The target was a ketosteroid isomerase family protein from an unclassified Pseudomonas.

Target sequence: MMINLQSLILPFIRSFYGEVICSPKRLAGLYCEGSVYYAAGNALKGTPEIVQGLEWRSQMTHQIHSSNILPYGDALLVVVIGELIGADTGARQCFYETFVIVQQSEGRVNVSCQSFLVGGDKLL

Starting nanobody, numbered sequentially along the chain: EVKLVESGGGLVQPGGSLRLSCAASGSISSFLAIGWYRQTPGKQRDLVADIHSNGSLDYGDSVKGRFTISRDNTKNTVYLQMNSLKPEDTAVYYCYGFGADWRFYWGQGTQVTVSS

The two are predicted to dock like this:
């Protein structure tokens, strides 16, 4: 049975951003010991560090504006652009998030590499 | 481990209707997404319809207005009501779930054949 990650990526995008707003701890299953999350100038490695580094994002609203999905070897590169909105302040910042997604055995989706950048009108 | 079991496939004439059921061994309310894909020989599986955990629904373009997805959480079952069936709807229909473990789950498939 041949199933291509590209046809399944919309459930991934919706699910990731749904869970990061609600409960980042539920994202733990996306990562493994080799996963790396680059955010705020840091490289967080492995599931416990990555989940901890995601916790602050549950205090924000994430509004998705666009995404691109590109084949990359045996993996899928997912690029998401949107806005972070502070719950109390209403302050808006653009964000740019990239995922390198692979399919593990038994159909498990794994994020091997992830980058999260935040900026105003300028992209770094 | 979650198992998905389809039923309700069969032979039907053009213009007819058929209702597919997918029973889950675990609670379907715990899926991040659940629904149906279909596959014709030599092609990739295409989305037919799914329900996301936030309640939103998606339909493939070729089935909009003819097919309706629904779920019954008390029976742990998702349904696909297929109306106004056409020969091009002939395919193996697969139930799928995207679990909270970030894993895709698939049923065995059920054949739907639309022919006079």
């Amino acid at each position: 049975m041949m199933i291509n990650l590209q046809s399944l990526i919309l459930p991934f995008i919706r699910s990731f951003y749904g869970e990061v707003i609600c409960s980042p701890k539920r994202l733990a299953g996306l990562y493994c010991e080799g996963s790396v999350y680059y955010a705020a100038g840091n490289a967080l490695k492995g599931t416990p560090e990555i989940v901890q580094g995601l916790e602050w994002r549950s205090q924000m609203t994430h509004q998705i504006h666009s995404s691109n999905i590109l084949p990359y070897g045996d993996a899928l590169l997912v690029v998401v652009i949107g806005e972070l909105i502070g719950a109390d302040t209403g302050a808006r910042q653009c964000f740019y998030e990239t995922f390198v997604i692979v399919q593990q055995s038994e159909g498990r989706v794994n994020v091997s590499c992830q980058s999260f950048l935040v900026g105003g009108d300028k992209l770094l | 481990e979650v198992k998905l079991v389809e039923s309700g496939g069969g032979l039907v004439q053009p213009g007819g209707s058929l209702r597919l059921s997918c029973a889950a061994s675990g609670s379907i309310s715990s899926f991040l997404a659940i629904g149906w894909y279909r596959q014709t020989p030599g092609k990739q599986r295409d989305l037919v319809a799914d329900i996301h955990s936030n309640g939103s629904l998606d339909y493939g373009d070729s089935v909009k207005g003819r097919f309706t997805i629904s779920r019954d959480n008390t029976k742990n079952t998702v349904y696909l009501q297929m109306n106004s069936l056409k020969p091009e709807d002939t395919a193996v229909y697969y139930c799928y779930g995207f679990g909270a473990d970030w894993r895709f789950y698939w049923g065995q498939g059920t054949q739907v054949t639309v022919s006079s």

All structures and outcomes reported here were computed, and none was measured.

## Design 1

With H52→W and R103→N, predicted affinity fell sharply, and no reliable binding mode emerged. In the starting nanobody, CDR2 residue H52 lay against target R14, while CDR3 residue R103 formed a salt bridge with target E106. Asparagine lacks that charge and reach, and tryptophan may have crowded R14.

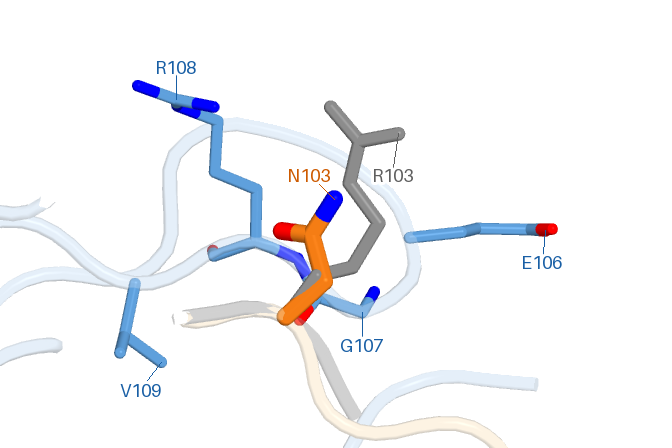
R103→N near target E106, G107, R108 and V109, with the old side chain gray, the new one orange and target residues blue. Throughout, dashed lines are the polar contacts of just the one model drawn; the text goes by what most predictions agree on, which may be fewer bonds.

## Design 2

D58→W and W102→N came out behind in the prediction. W102 in CDR3 had nestled among target F12, S15, F16, E19, L27, G29 and L30. Asparagine kept the backbone pairing with V109 but reached only part of this largely nonpolar pocket, a plausible cost. In CDR2, W58 exchanged a salt bridge with target R14 for packing against L10 and R14.

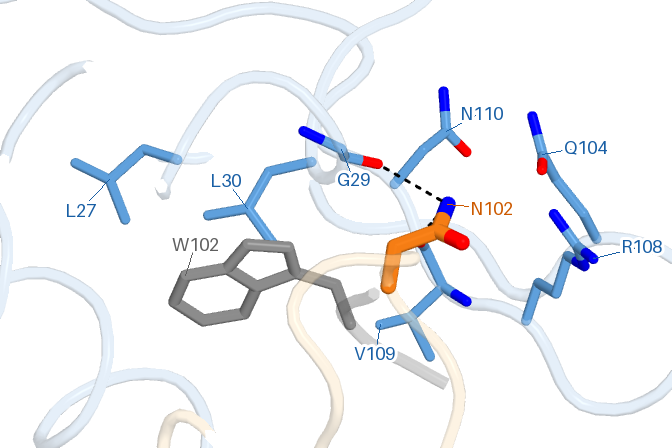
W102→N with target L27, G29, L30, R108 and V109.

## Design 3

The combination of S56→W, D58→Q and F98→M was computed to be unfavorable. CDR3 residue F98 had covered target P11, F12, S15 and V109, whereas methionine retained only P11. Q58 reduced the salt bridge with target R14 to a neutral hydrogen bond. W56 in CDR2 merely grazed the target, apparently offering little compensation.

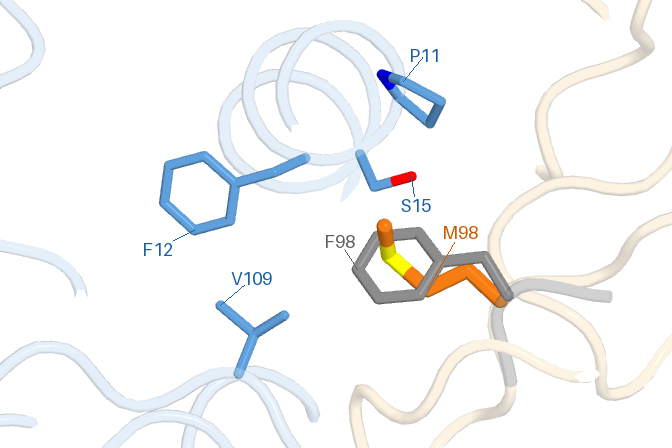
F98→M with target P11, F12, S15 and V109.

## Design 4

A33→D and R103→Q lowered predicted affinity. D33 in CDR1 gained contact with target P11 and a hydrogen bond to S15. Q103 still bonded to the backbone of target E106 but lost the salt bridge. That loss, or the cost of partly burying an aspartate, may have outweighed the gains.

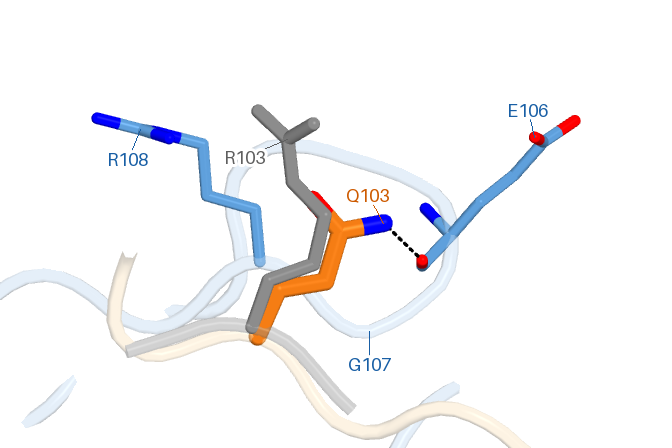
R103→Q with target E106, G107 and R108.

## Design 5

After L32→F and D50→P, the design came out behind in the prediction. F32 in CDR1 touched target S15 and E19, just as leucine had. P50 lost a marginal contact with target P11, and binder R103 no longer packed against E106. These small changes explained little, although proline may have strained the strand at the start of CDR2.

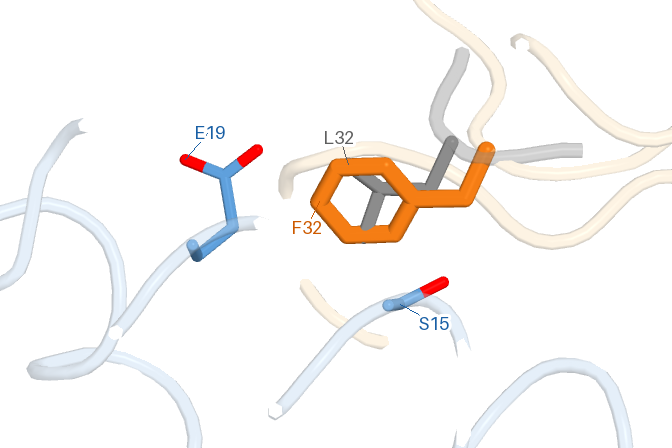
L32→F with target S15 and E19.

## Design 6

Y96→R, F98→G and F104→L, all in CDR3, were computed to be strongly unfavorable, leaving no dependable model of the complex. F104 had packed against target L8 and V109 and paired with the G107 backbone. Shrinking it while removing the F98 ring probably stripped away nonpolar contact, and R96 added charge near target P11.

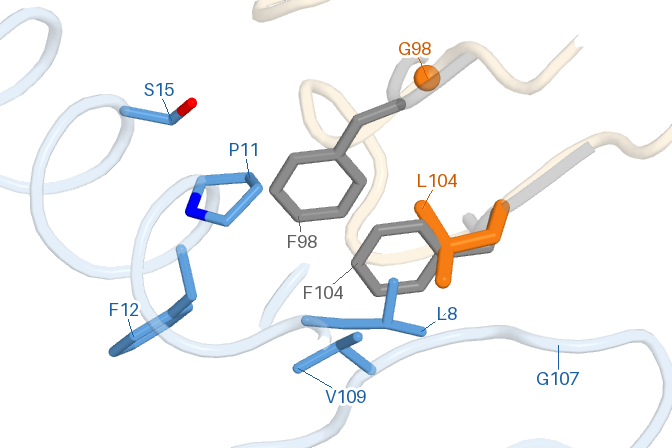
F104→L and F98→G laid onto the parent's pose, with target L8, P11, F12, S15, G107 and V109.

## Design 7

With S53→R and N54→Q, predicted affinity rose. Neither CDR2 position had previously made steady contact. R53 formed a salt bridge with target E19, despite lying near the positive R26, and Q54 hydrogen-bonded to E19 and packed against G18. The longer side chains apparently extended the interface along the target helix. This design became the parent sequence.

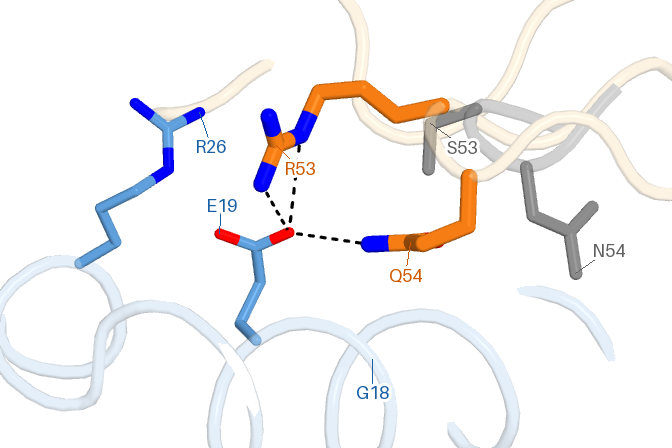
S53→R and N54→Q with target G18, E19 and R26.

## Design 8

L32→N, F98→R and W102→Y came out far behind the new parent sequence in the prediction, and the nanobody could not be placed reliably. The original residues had all packed around target S15. Their more polar replacements probably suited this surface poorly, particularly a charged R98 near target P11 and V109.

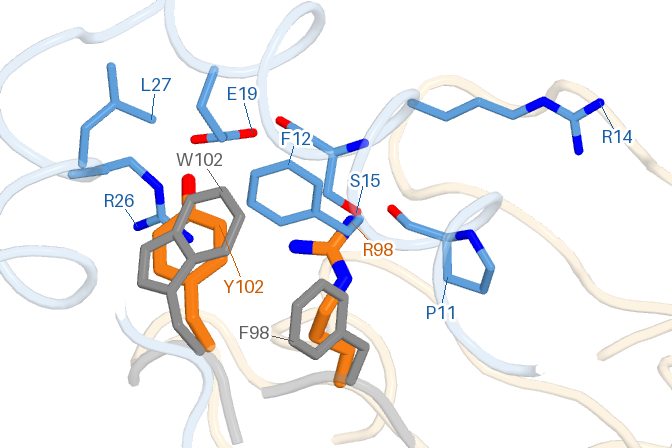
W102→Y and F98→R laid onto the parent's pose, with target P11, F12, S15, E19, R26 and L27.

## Design 9

For W102→F, R103→E and F104→T, predicted affinity fell steeply, with no well-defined complex. Phenylalanine cannot reproduce the hydrogen bond from W102 to the backbone carbonyl of target R26. Glutamate would be expected to repel target E106, and threonine offers little surface to L8, P11 and V109.

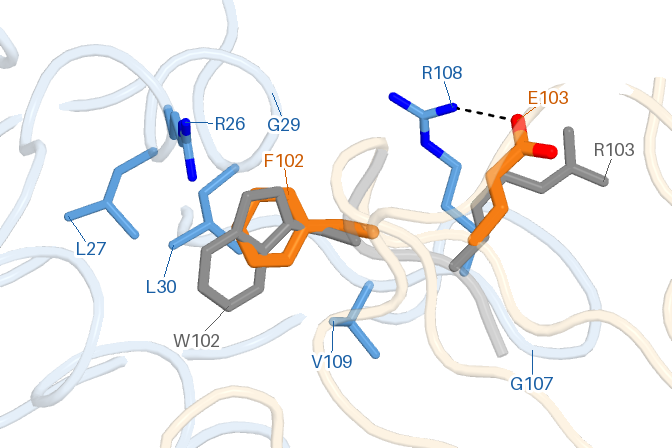
W102→F and R103→E with target R26, L27, G29, L30, G107, R108 and V109.

## Design 10

R53→Q together with W102→D was computed to be highly unfavorable, and the binding mode was unresolved. Q53 could not retain the salt bridge with target E19. Aspartate would put a small, charged group into the pocket lined by target F12, F16, L27 and L30, probably a costly mismatch.

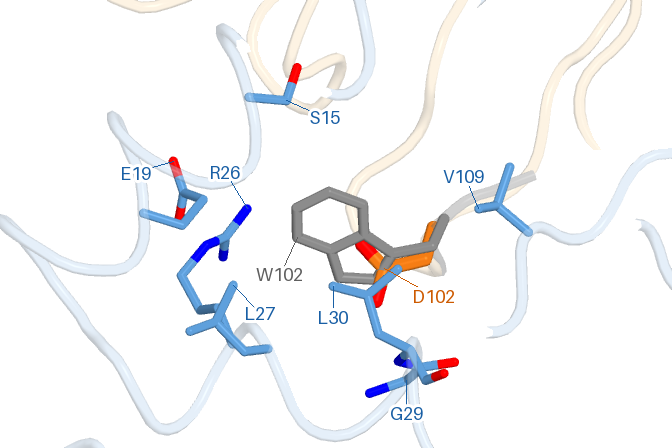
W102→D laid onto the parent's pose, with target S15, E19, R26, L27, G29, L30 and V109.

## Design 11

The pair W102→M and R103→E came out well behind in the prediction, without a trustworthy pose. Methionine is nonpolar but lacks tryptophan's broad ring and hydrogen-bond donor. Its effect could not be separated from the charge reversal beside target E106.

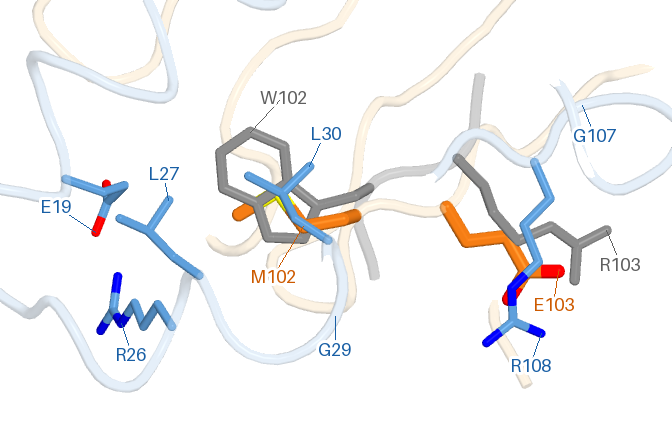
W102→M and R103→E with target E19, R26, L27, G29, L30, G107 and R108.

## Design 12

Predicted affinity fell with H52→L, R53→K and F98→W. L52 still touched target R14, but K53 lost the salt bridge with E19 while remaining near R26, so positive charge alone seemed insufficient. W98 lost contact with target S15, and binder W102 lost its backbone pairing with V109, suggesting that the larger ring displaced CDR3.

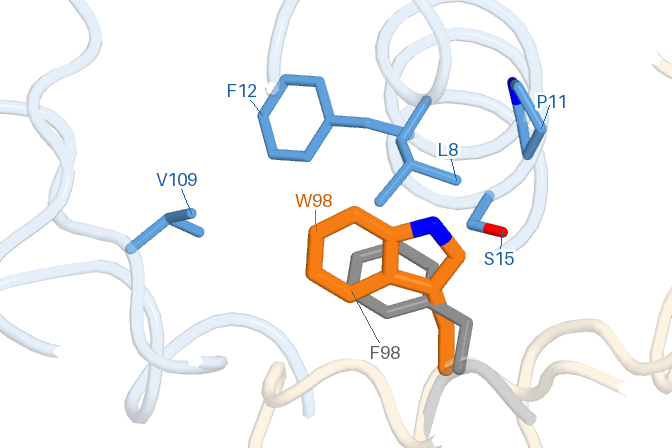
F98→W with target L8, P11, F12, S15 and V109.

## Design 13

L32→I, D50→N and D58→E were computed to be strongly unfavorable. Yet I32 still touched target S15 and E19, E58 kept the salt bridge with R14, and N50 remained peripheral. Binder Y37 lost contact with target L8 and Q54 gained C22, but the contacts did not explain so large a decline.

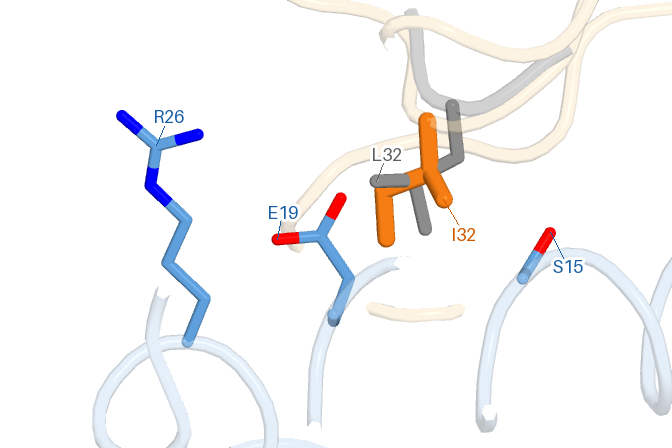
L32→I with target S15, E19 and R26.

## Design 14

With D101→Y and F104→N, predicted affinity dropped markedly, and no convincing complex was obtained. D101 in CDR3 had only brushed target G29 and R108. Placing a small polar amide where F104 had covered target L8, P11 and V109 was the likelier cause, though it was not tested alone.

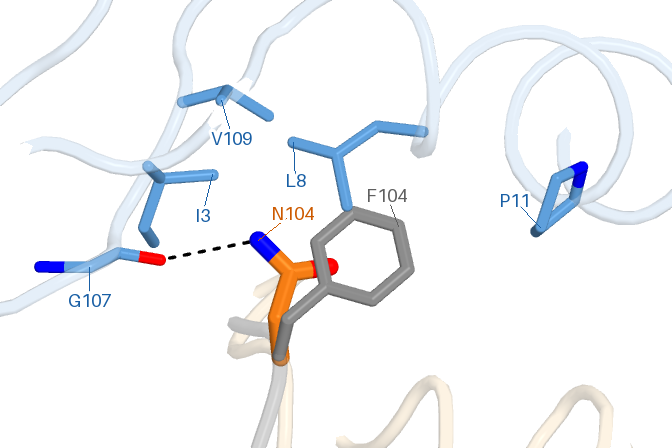
F104→N with target I3, L8, P11, G107 and V109.

## Design 15

D58→W and D101→L came out ahead in the prediction and were carried into the parent sequence. W58 packed against target L10 and R14, while binder D50 took over the salt bridge with R14 and H52 hydrogen-bonded to it. L101 bonded to target R108 through its backbone. D58→W had also appeared in design 2, which suggested that W102→N was the liability there.

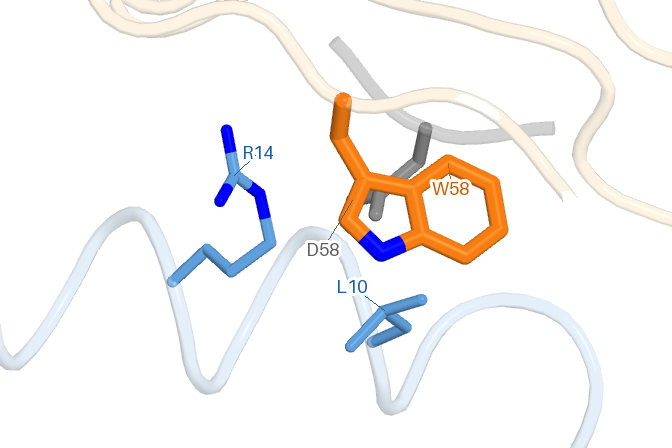
D58→W with target L10 and R14.

## Design 16

H52→Y, Y96→L and F98→L raised predicted affinity, and all were retained. Y52 packed against target P11 and R14 without histidine's hydrogen bonds. L96 contacted target L8 instead of P11, and L98 only skimmed P11 and S15. Binder Y37 regained target L8 and F104 reached L5, although the D50 salt bridge disappeared. Better nonpolar packing around L8 may have outweighed the polar losses.

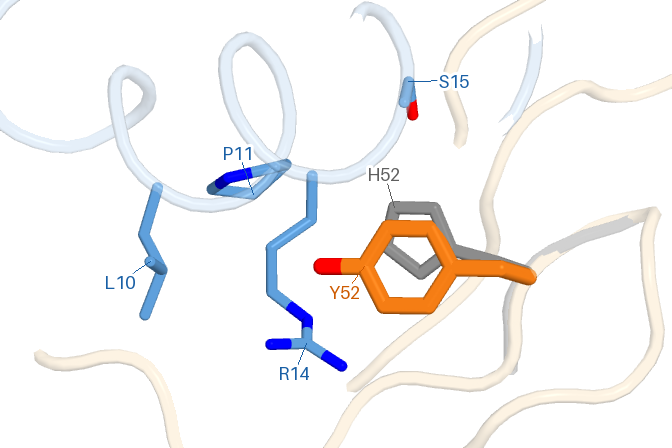
H52→Y with target L10, P11, R14 and S15.

## Final sequence and interface preferences

Design 16 was the best overall and came out far ahead of the starting nanobody in the prediction, with a confidently modelled interface. It carried H52→Y, S53→R, N54→Q, D58→W, Y96→L, F98→L and D101→L.

Final sequence: EVKLVESGGGLVQPGGSLRLSCAASGSISSFLAIGWYRQTPGKQRDLVADIYRQGSLWYGDSVKGRFTISRDNTKNTVYLQMNSLKPEDTAVYYCLGLGALWRFYWGQGTQVTVSS

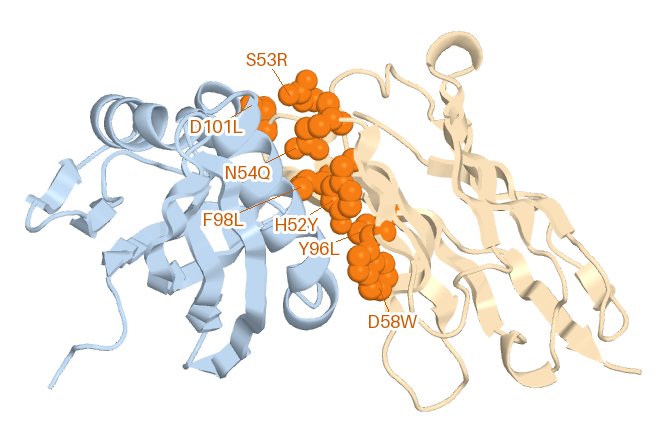
The final complex, with the target pale blue, the binder pale orange and side chains differing from the start shown as orange spheres.

Because substitutions were always combined, individual preferences remained inferences. The predictions favored a CDR3 anchor of W102 in the pocket formed by target F12, F16, L27 and L30, R103 beside E106, and aromatic F104 over L8, P11 and V109. Backbone hydrogen bonds to target G107 and V109 supported this segment, and every design that replaced one of these binder residues fell behind.

Along the target helix, the predictions favored nonpolar or aromatic side chains near L8, L10, P11 and R14, supplied by Y52, W58, L96 and framework Y37 and L47. Near target E19, they favored the long polar side chains of R53 and Q54. Leucine was accommodated at binder positions 98 and 101. The changes to avoid, on these predictions, were smaller or more polar residues at 102 and 104, loss of arginine at 53 or 103, and glycine, arginine or added bulk at 98.